Biochemist: The target is KhpA, a bacterial RNA-binding protein, and the binder is an antibody Fv.

Target: MKEFLEYVARSLVDKPEAVHIDVEDDEGEVTLTLMVDEADMGRVIGRDGRIANAIRSLLRVMAARSGQHVELEIEPND

Starting design: VH: DVQLQESGPSLVKPSQTLSLTCSVTGDSIKNVIWSWIRKFPGNRLEYMGYVTSDGFTFYNPSLKSRISITRDTSKNQYYLDLNSVTTEDTATYYCANYSLTYWGQGTLVTVSA VL: DIVLTQSPATLSVTPGNSVSLSCRASQSVRRRFHWYQQKSHESPRLLIKYATKRMSGIPSRFSGSGSGTDFTLSINSVETEDFGMYFCQQYRNGLYTFGGGTKLEIK

Computed backbone of the complex, before any changes:
Amino acid sequence: MKEFLEYVARSLVDKPEAVHIDVEDDEGEVTLTLMVDEADMGRVIGRDGRIANAIRSLLRVMAARSGQHVELEIEPND
Amino acid sequence: DVQLQESGPSLVKPSQTLSLTCSVTGDSIKNVIWSWIRKFPGNRLEYMGYVTSDGFTFYNPSLKSRISITRDTSKNQYYLDLNSVTTEDTATYYCANYSLTYWGQGTLVTVSA
Amino acid sequence: DIVLTQSPATLSVTPGNSVSLSCRASQSVRRRFHWYQQKSHESPRLLIKYATKRMSGIPSRFSGSGSGTDFTLSINSVETEDFGMYFCQQYRNGLYTFGGGTKLEIK
Repeated sequence: MKEFLEYVARSLVDKPEAVHIDVEDDEGEVTLTLMVDEADMGRVIGRDGRIANAIRSLLRVMAARSGQHVELEIEPND
Repeated sequence: DVQLQESGPSLVKPSQTLSLTCSVTGDSIKNVIWSWIRKFPGNRLEYMGYVTSDGFTFYNPSLKSRISITRDTSKNQYYLDLNSVTTEDTATYYCANYSLTYWGQGTLVTVSA
Repeated sequence: DIVLTQSPATLSVTPGNSVSLSCRASQSVRRRFHWYQQKSHESPRLLIKYATKRMSGIPSRFSGSGSGTDFTLSINSVETEDFGMYFCQQYRNGLYTFGGGTKLEIK
């Protein structure tokens, strides 16, 4: 899940070197925090959140295959 | 320093569209995401949404059917349109940057027949 | 949706005394939990980010603590300039949510 998210995020942004992903796992409740440069927030969220929601859908399918639940948080760096 | 200034009508009739402008000056760091927030009578704050300089938007789901946030980057101006207003939309409206560290002074909009 | 509940709604204090303001979240809050001050006729001002980190220029008499669902803003030795509204705020997935506020007023 982390590697997939990193690959997709780096492909969408103007500053791929600023992409960072923190993982929290609380007994199968996984939270992925995607951090990008502020200028790239729109590129990962998309109009009306369409890109972020597509990514969430794919992550949920991946998590379900291993019996997990996933939440995606998207934040600017610092 | 970044300065933000809200402008627009102070009185809007029910069922009309509330339209406000945020003018930004002094932004040497080139902030790229601009937000609208409102404060109701009784001091409740509500985040309304944002627009990026590229035109991407996020809207609070509670407002999604009525809100539009747009921009004119050549004028460094950002616009709020709120459709079909009621008296419950009476509030002080603020524009701010994405991190909510720079705020305009706010403008009171009263919705009244 | 996360609901932030601030208490008390109003806090009356004599200058020089210390106070604590409470904010309780309906769910565990992620890293972006902040405190704002709004004085009369002013815009909101960020005081403390990430629950505990004072912004540059904020006096050391202000401090934040807490995690998860329970957060506290403490003001040691309140000064007359401190009276006004205080809001807690969290951020999740593009949406900022604010508490209902605590009014700090002179006793």

Where is the site?

Structural biologist: It spans a helical patch around Glu38, Gly42 and Ile45, and an acidic strand carrying Glu71, Glu73 and Glu75. Target residues go unprefixed, while H: and L: mark the binder's heavy and light chains, each numbered sequentially. All structures and outcomes here are computed, not measured.

Biochemist: Is histidine in place of L:Asn93, in CDR-L3, expected to increase affinity?

Structural biologist: No, a decrease is expected. The asparagine rests against Glu73 and hydrogen-bonds to it through the backbone. The variant cannot be placed reliably, so the cause is unclear.

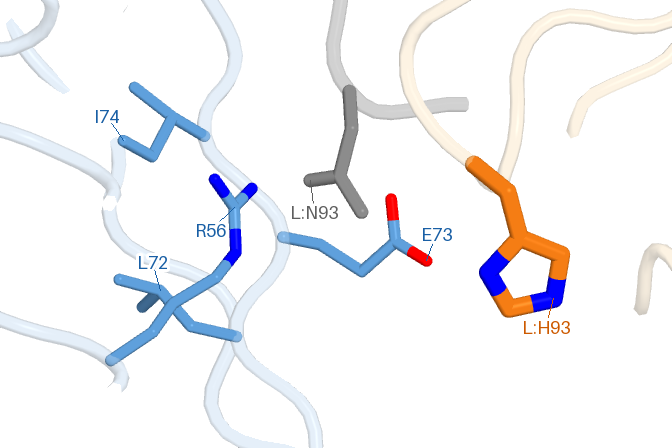
Histidine (orange) in place of L:Asn93 (gray), overlaid on the earlier pose near target Arg56 and Glu73 (blue). In every panel, a dashed line is a polar contact in that particular model; the discussion ignores those that don't recur across predictions.

Biochemist: How do histidines in place of H:Asn31 and H:Val32, with lysine in place of H:Ile33, look for binding?

Structural biologist: Very poor; predicted binding deteriorates sharply. In CDR-H1, the valine and isoleucine lie against Glu38, Ala39 and Met41. Polar replacements may spoil that fit, though their arrangement is uncertain.

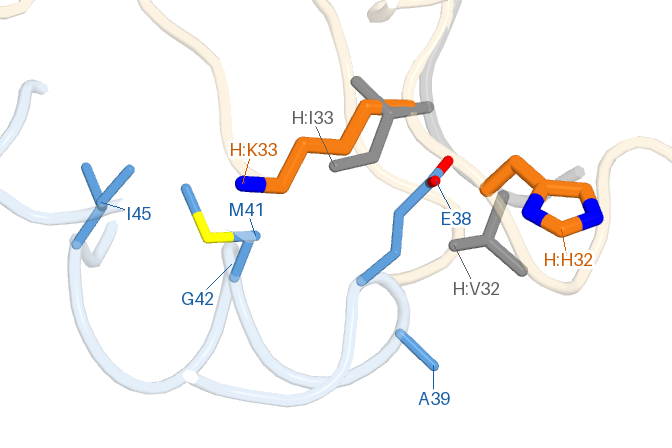
Lysine in place of H:Ile33 and histidine in place of H:Val32, overlaid near Glu38, Ala39 and Met41.

Biochemist: With leucine in place of L:Arg32 and tryptophan in place of L:Tyr50, is binding worse than for the incumbent, our best so far?

Structural biologist: Yes, it is predicted to be far worse, with no dependable pose. The CDR-L1 arginine pairs with Glu75 and hydrogen-bonds to Pro76's backbone, while the CDR-L2 tyrosine only grazes Asp78. Lost charge is plausible, but the tryptophan could contribute.

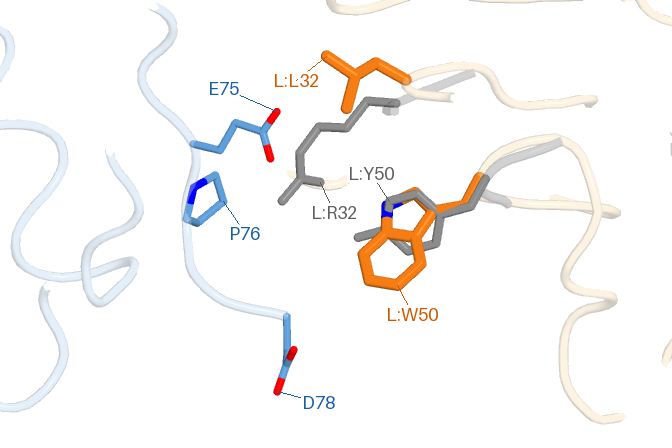
Leucine in place of L:Arg32 and tryptophan in place of L:Tyr50, overlaid near Glu75, Pro76 and Asp78.

Biochemist: Should lysine in place of L:Arg92 raise affinity?

Structural biologist: No change is expected. Both side chains are positive, and both merely brush Glu73.

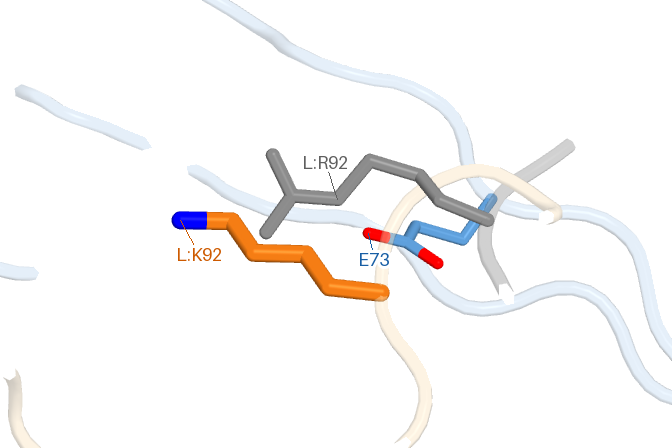
Lysine in place of L:Arg92, beside Glu73.

Biochemist: How does arginine in place of H:Trp34 look?

Structural biologist: Promising: modelled binding improves, making this the incumbent. Neither residue holds a steady target contact, so the effect seems indirect. H:Ile33 gains a backbone hydrogen bond to Glu38, H:Thr52 meets Gly42, and H:Asn31 takes over from H:Val32 against Ala39.

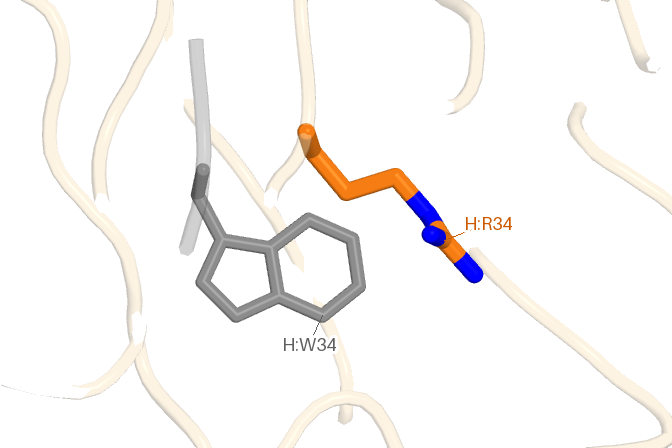
Arginine in place of H:Trp34, with no target residue close enough to draw.

Biochemist: Is binding worse with glutamine in place of H:Tyr50, aspartate in place of H:Ser53 and proline in place of H:Phe56?

Structural biologist: Yes, worse in the prediction. CDR-H2 loses the serine's hydrogen bond to Ala39 and the phenyl ring lying over Gly42, Gly46 and Arg47. The binder shifts, with the proline's backbone bonding to Asp48's. No single edit can be blamed.

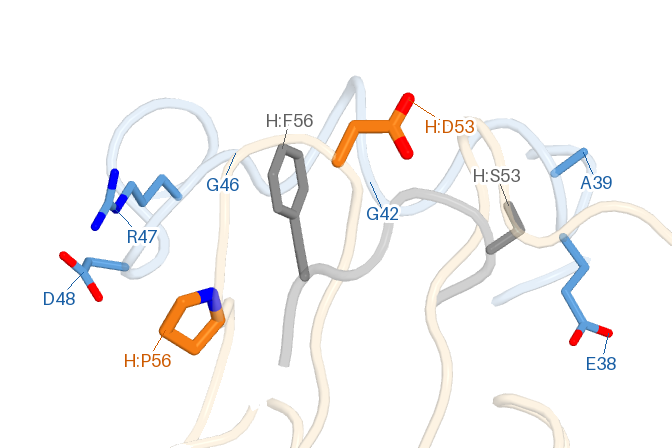
Proline in place of H:Phe56 and aspartate in place of H:Ser53, near Ala39, Gly42 and Asp48.

Biochemist: Are tyrosines in place of L:Arg30 and L:Arg32, plus valine in place of L:Asn93, expected to increase affinity?

Structural biologist: No, a large decrease is expected. The original residues bond to Glu29's backbone, Glu75 and Glu73, respectively. Removing two positive charges beside acidic strands may hurt, but there is no trustworthy pose to check.

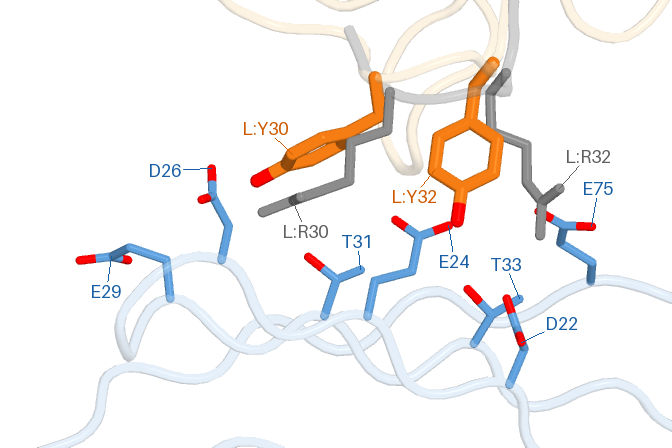
Tyrosines in place of L:Arg30 and L:Arg32, overlaid near Glu29, Thr31 and Glu75.

Biochemist: How does threonine in place of L:Arg32 look by itself?

Structural biologist: Poor; computed binding deteriorates. The salt bridge to Glu75 becomes a hydrogen bond, and the binder shifts, losing CDR-H1 contacts with Glu38. L:Arg31 picks up Glu75, apparently without making up the loss.

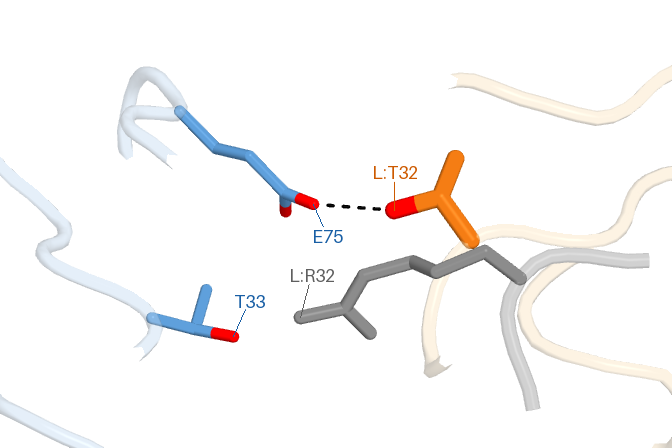
Threonine in place of L:Arg32, near Thr33 and Glu75.

Biochemist: On the present incumbent, is lysine in place of L:Arg92 worse?

Structural biologist: No, they are predicted to be comparable. The arginine now has a salt bridge to Glu71, which lysine gives up. A new bridge from L:Arg31 to Glu75 may compensate.

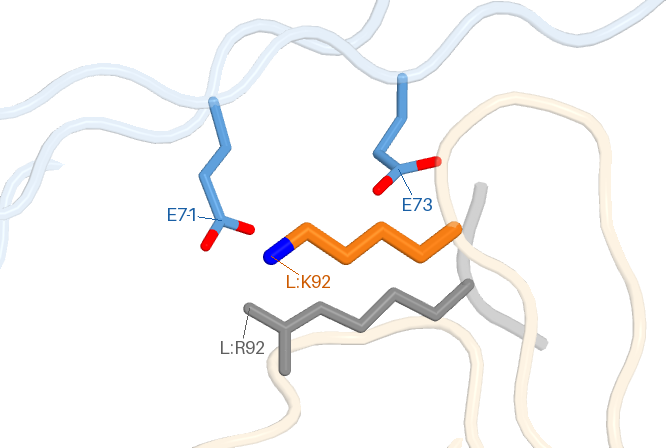
Lysine in place of L:Arg92, near Glu71 and Glu73.

Biochemist: Should affinity rise with asparagine in place of H:Asp54, isoleucine in place of H:Phe58 and arginine in place of H:Ser99?

Structural biologist: Yes, an increase is expected, and all three are kept. The asparagine stays against Gly42, the isoleucine and H:Tyr50 settle onto Ile45, and the CDR-H3 arginine hydrogen-bonds to Pro76's backbone. Hydrophobic contact and a more positive charge may both help, but the trial cannot separate them.

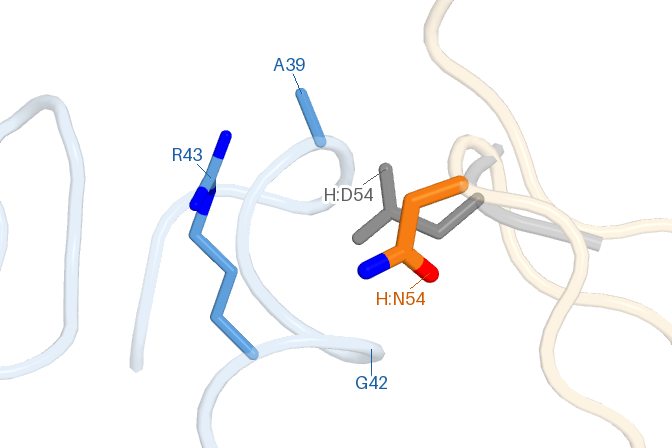
Asparagine in place of H:Asp54, near Ala39, Gly42 and Arg43.

Biochemist: How does arginine in place of H:Tyr50 look?

Structural biologist: Very poor; predicted binding falls steeply. The tyrosine touches hydrophobic Ile45, where a charge may be costly to bury, although the variant's placement is unresolved.

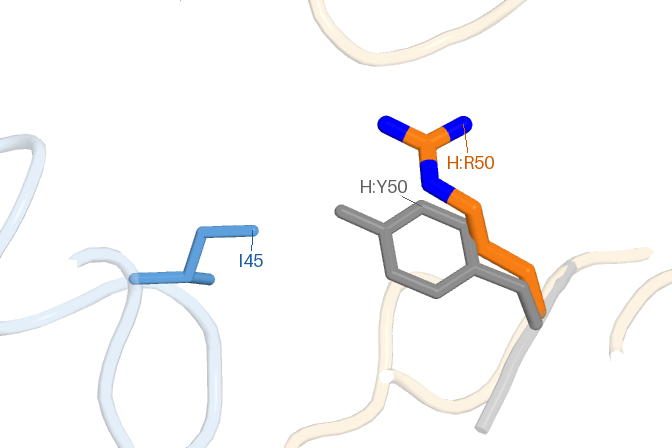
Arginine in place of H:Tyr50, overlaid near Ile45.

Biochemist: Is leucine in place of L:Gly94 worse than the incumbent?

Structural biologist: No, modelled binding is comparable. Glycine skims Glu73, whereas leucine reaches Ile45 and L:Arg92 gains a salt bridge to Glu73. The added contacts bring no clear benefit, so glycine stays.

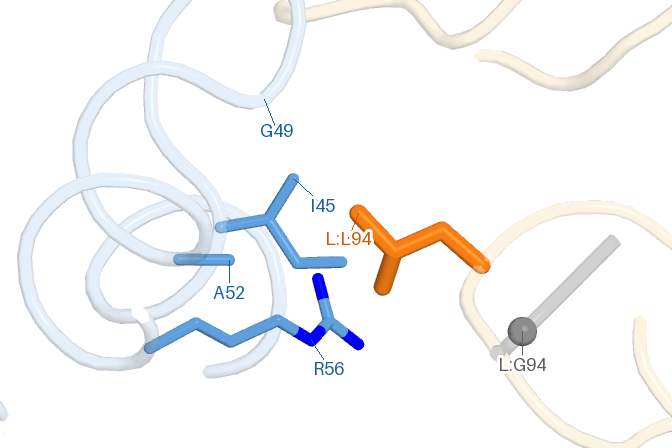
Leucine in place of L:Gly94, near Ile45 and Arg56.

Biochemist: Is serine in place of H:Tyr50 expected to increase affinity?

Structural biologist: No change is expected, and tyrosine stays. Its Ile45 contact disappears, while H:Arg99 gains a salt bridge to Asp78. The ring seems dispensable, suggesting that arginine's trouble at this position is its own charge or shape.

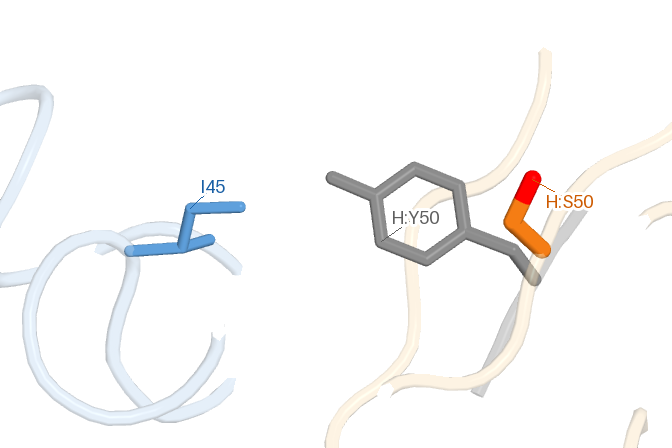
Serine in place of H:Tyr50, near Ile45.

Biochemist: How about methionine in place of H:Tyr50, lysine in place of H:Thr57 and arginine in place of H:Ile58?

Structural biologist: Very poor; computed binding deteriorates greatly, leaving no reliable pose. The tyrosine and isoleucine both contact Ile45, and the threonine just reaches Asp48. Charge near Ile45 is again a suspect, though not isolated here.

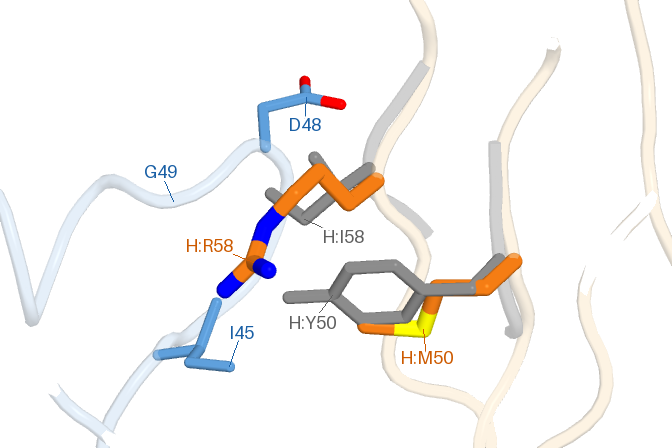
Arginine in place of H:Ile58 and methionine in place of H:Tyr50, overlaid near Ile45 and Asp48.

Biochemist: Is binding worse with asparagine in place of H:Ile29 and leucine in place of H:Val32?

Structural biologist: No, it is predicted to be better, and this becomes the incumbent. The first position makes no steady contact either way, and leucine lies against Glu38 as valine does. The gain may come from rearrangement: H:Ser53 now hydrogen-bonds to Glu38, while H:Ile33 trades its Glu38 hydrogen bond and Met41 contact for Pro76.

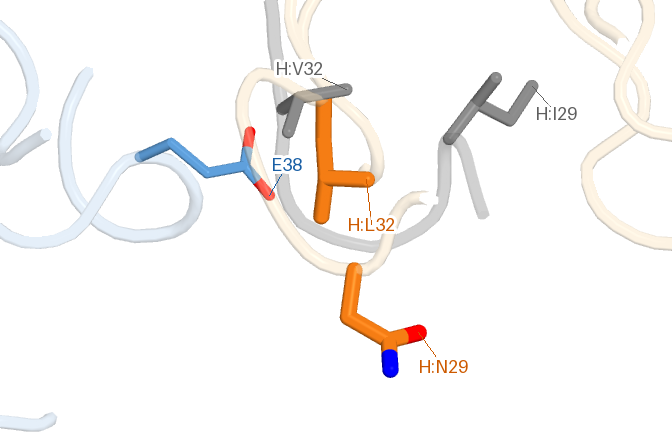
Leucine in place of H:Val32 and asparagine in place of H:Ile29, with Glu38 and the old binder overlaid on the new pose.

Biochemist: Should phenylalanine in place of H:Leu32, methionine in place of H:Ile58 and lysine in place of L:Tyr91 raise affinity?

Structural biologist: No change is expected, so none is kept. Lysine replaces tyrosine's hydrogen bond and packing at Glu75 with a salt bridge. Phenylalanine only grazes Glu38, and methionine, like the incumbent's isoleucine, sits loosely by Ile45.

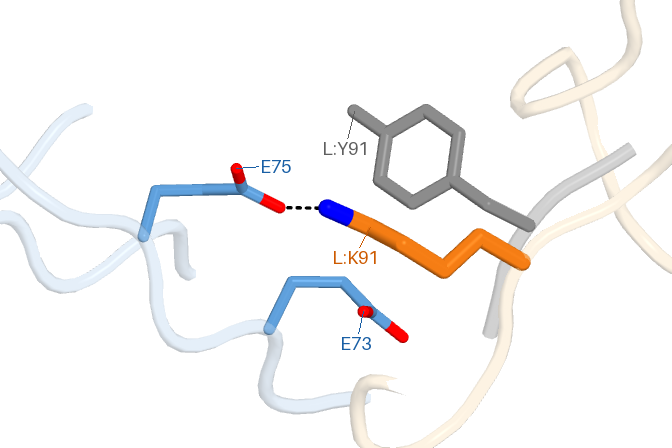
Lysine in place of L:Tyr91, near Glu73 and Glu75.

Biochemist: How do valine in place of H:Phe56 and glutamine in place of L:Asn93 look?

Structural biologist: Poor; modelled binding weakens. Valine still covers Gly42 and Gly46 but lacks the ring's reach to Met41 and Ile45. Glutamine keeps the backbone bond to Glu73, yet swaps Arg56 for Glu71 as a partner. Either edit could be responsible.

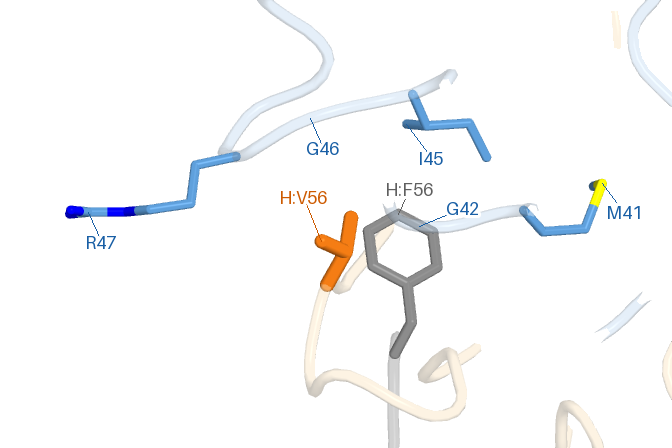
Valine in place of H:Phe56, near Met41, Gly42, Ile45 and Gly46.

Biochemist: Is tyrosine in place of H:Ser53 worse than the incumbent?

Structural biologist: Yes, far worse by prediction. Serine's hydrogen bonds to Glu38 vanish, the ring lands on Gly42, and the binder shifts, taking H:Asn54 off Ala39. Tyrosine is probably too bulky here.

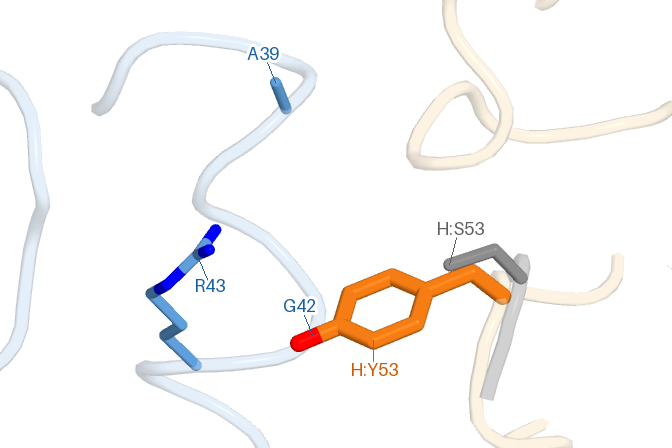
Tyrosine in place of H:Ser53, near Ala39, Gly42 and Arg43, with the old binder overlaid on the new pose.

Biochemist: Which design is best overall?

Structural biologist: The one carrying H:Asn29, H:Leu32, H:Arg34, H:Asn54, H:Ile58 and H:Arg99. It is predicted to bind far better than the start, with a confidently modelled interface.

Final design: VH: DVQLQESGPSLVKPSQTLSLTCSVTGDSNKNLIRSWIRKFPGNRLEYMGYVTSNGFTIYNPSLKSRISITRDTSKNQYYLDLNSVTTEDTATYYCANYRLTYWGQGTLVTVSA VL: DIVLTQSPATLSVTPGNSVSLSCRASQSVRRRFHWYQQKSHESPRLLIKYATKRMSGIPSRFSGSGSGTDFTLSINSVETEDFGMYFCQQYRNGLYTFGGGTKLEIK

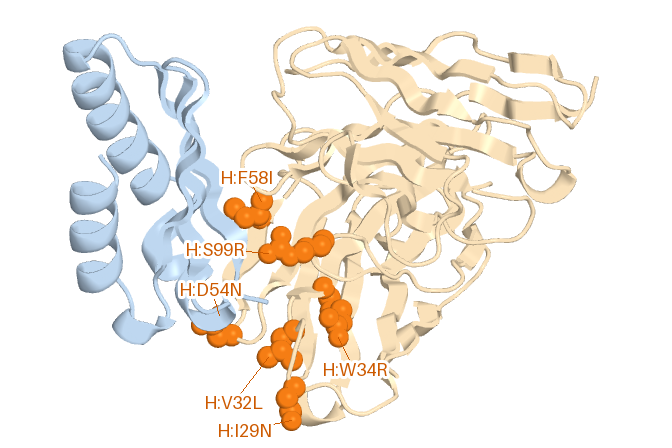
The final complex, with the target pale blue, the binder pale orange and side chains that differ from the start as orange spheres.

Biochemist: So what does this target want from a binder?

Structural biologist: Along the acidic strand, the predictions favor positive charges and hydrogen bonds. H:Arg99 pairs with Glu75 and Asp78, L:Arg92 with Glu71, and L:Tyr91 bonds to Glu75. Single edits support keeping L:Arg32 and L:Asn93, both beside Glu73, while lysine can stand in for L:Arg92.

On the helical patch, they favor nonpolar side chains at H:Leu32 and H:Ile33, a broad ring at H:Phe56, and small polar residues at H:Ser53 and H:Asn54, though most of that evidence comes from combined edits. H:Arg34 appears to help indirectly. They disfavor bulk at H:Ser53, stripping positive charge from CDR-L1, and putting arginine against Ile45.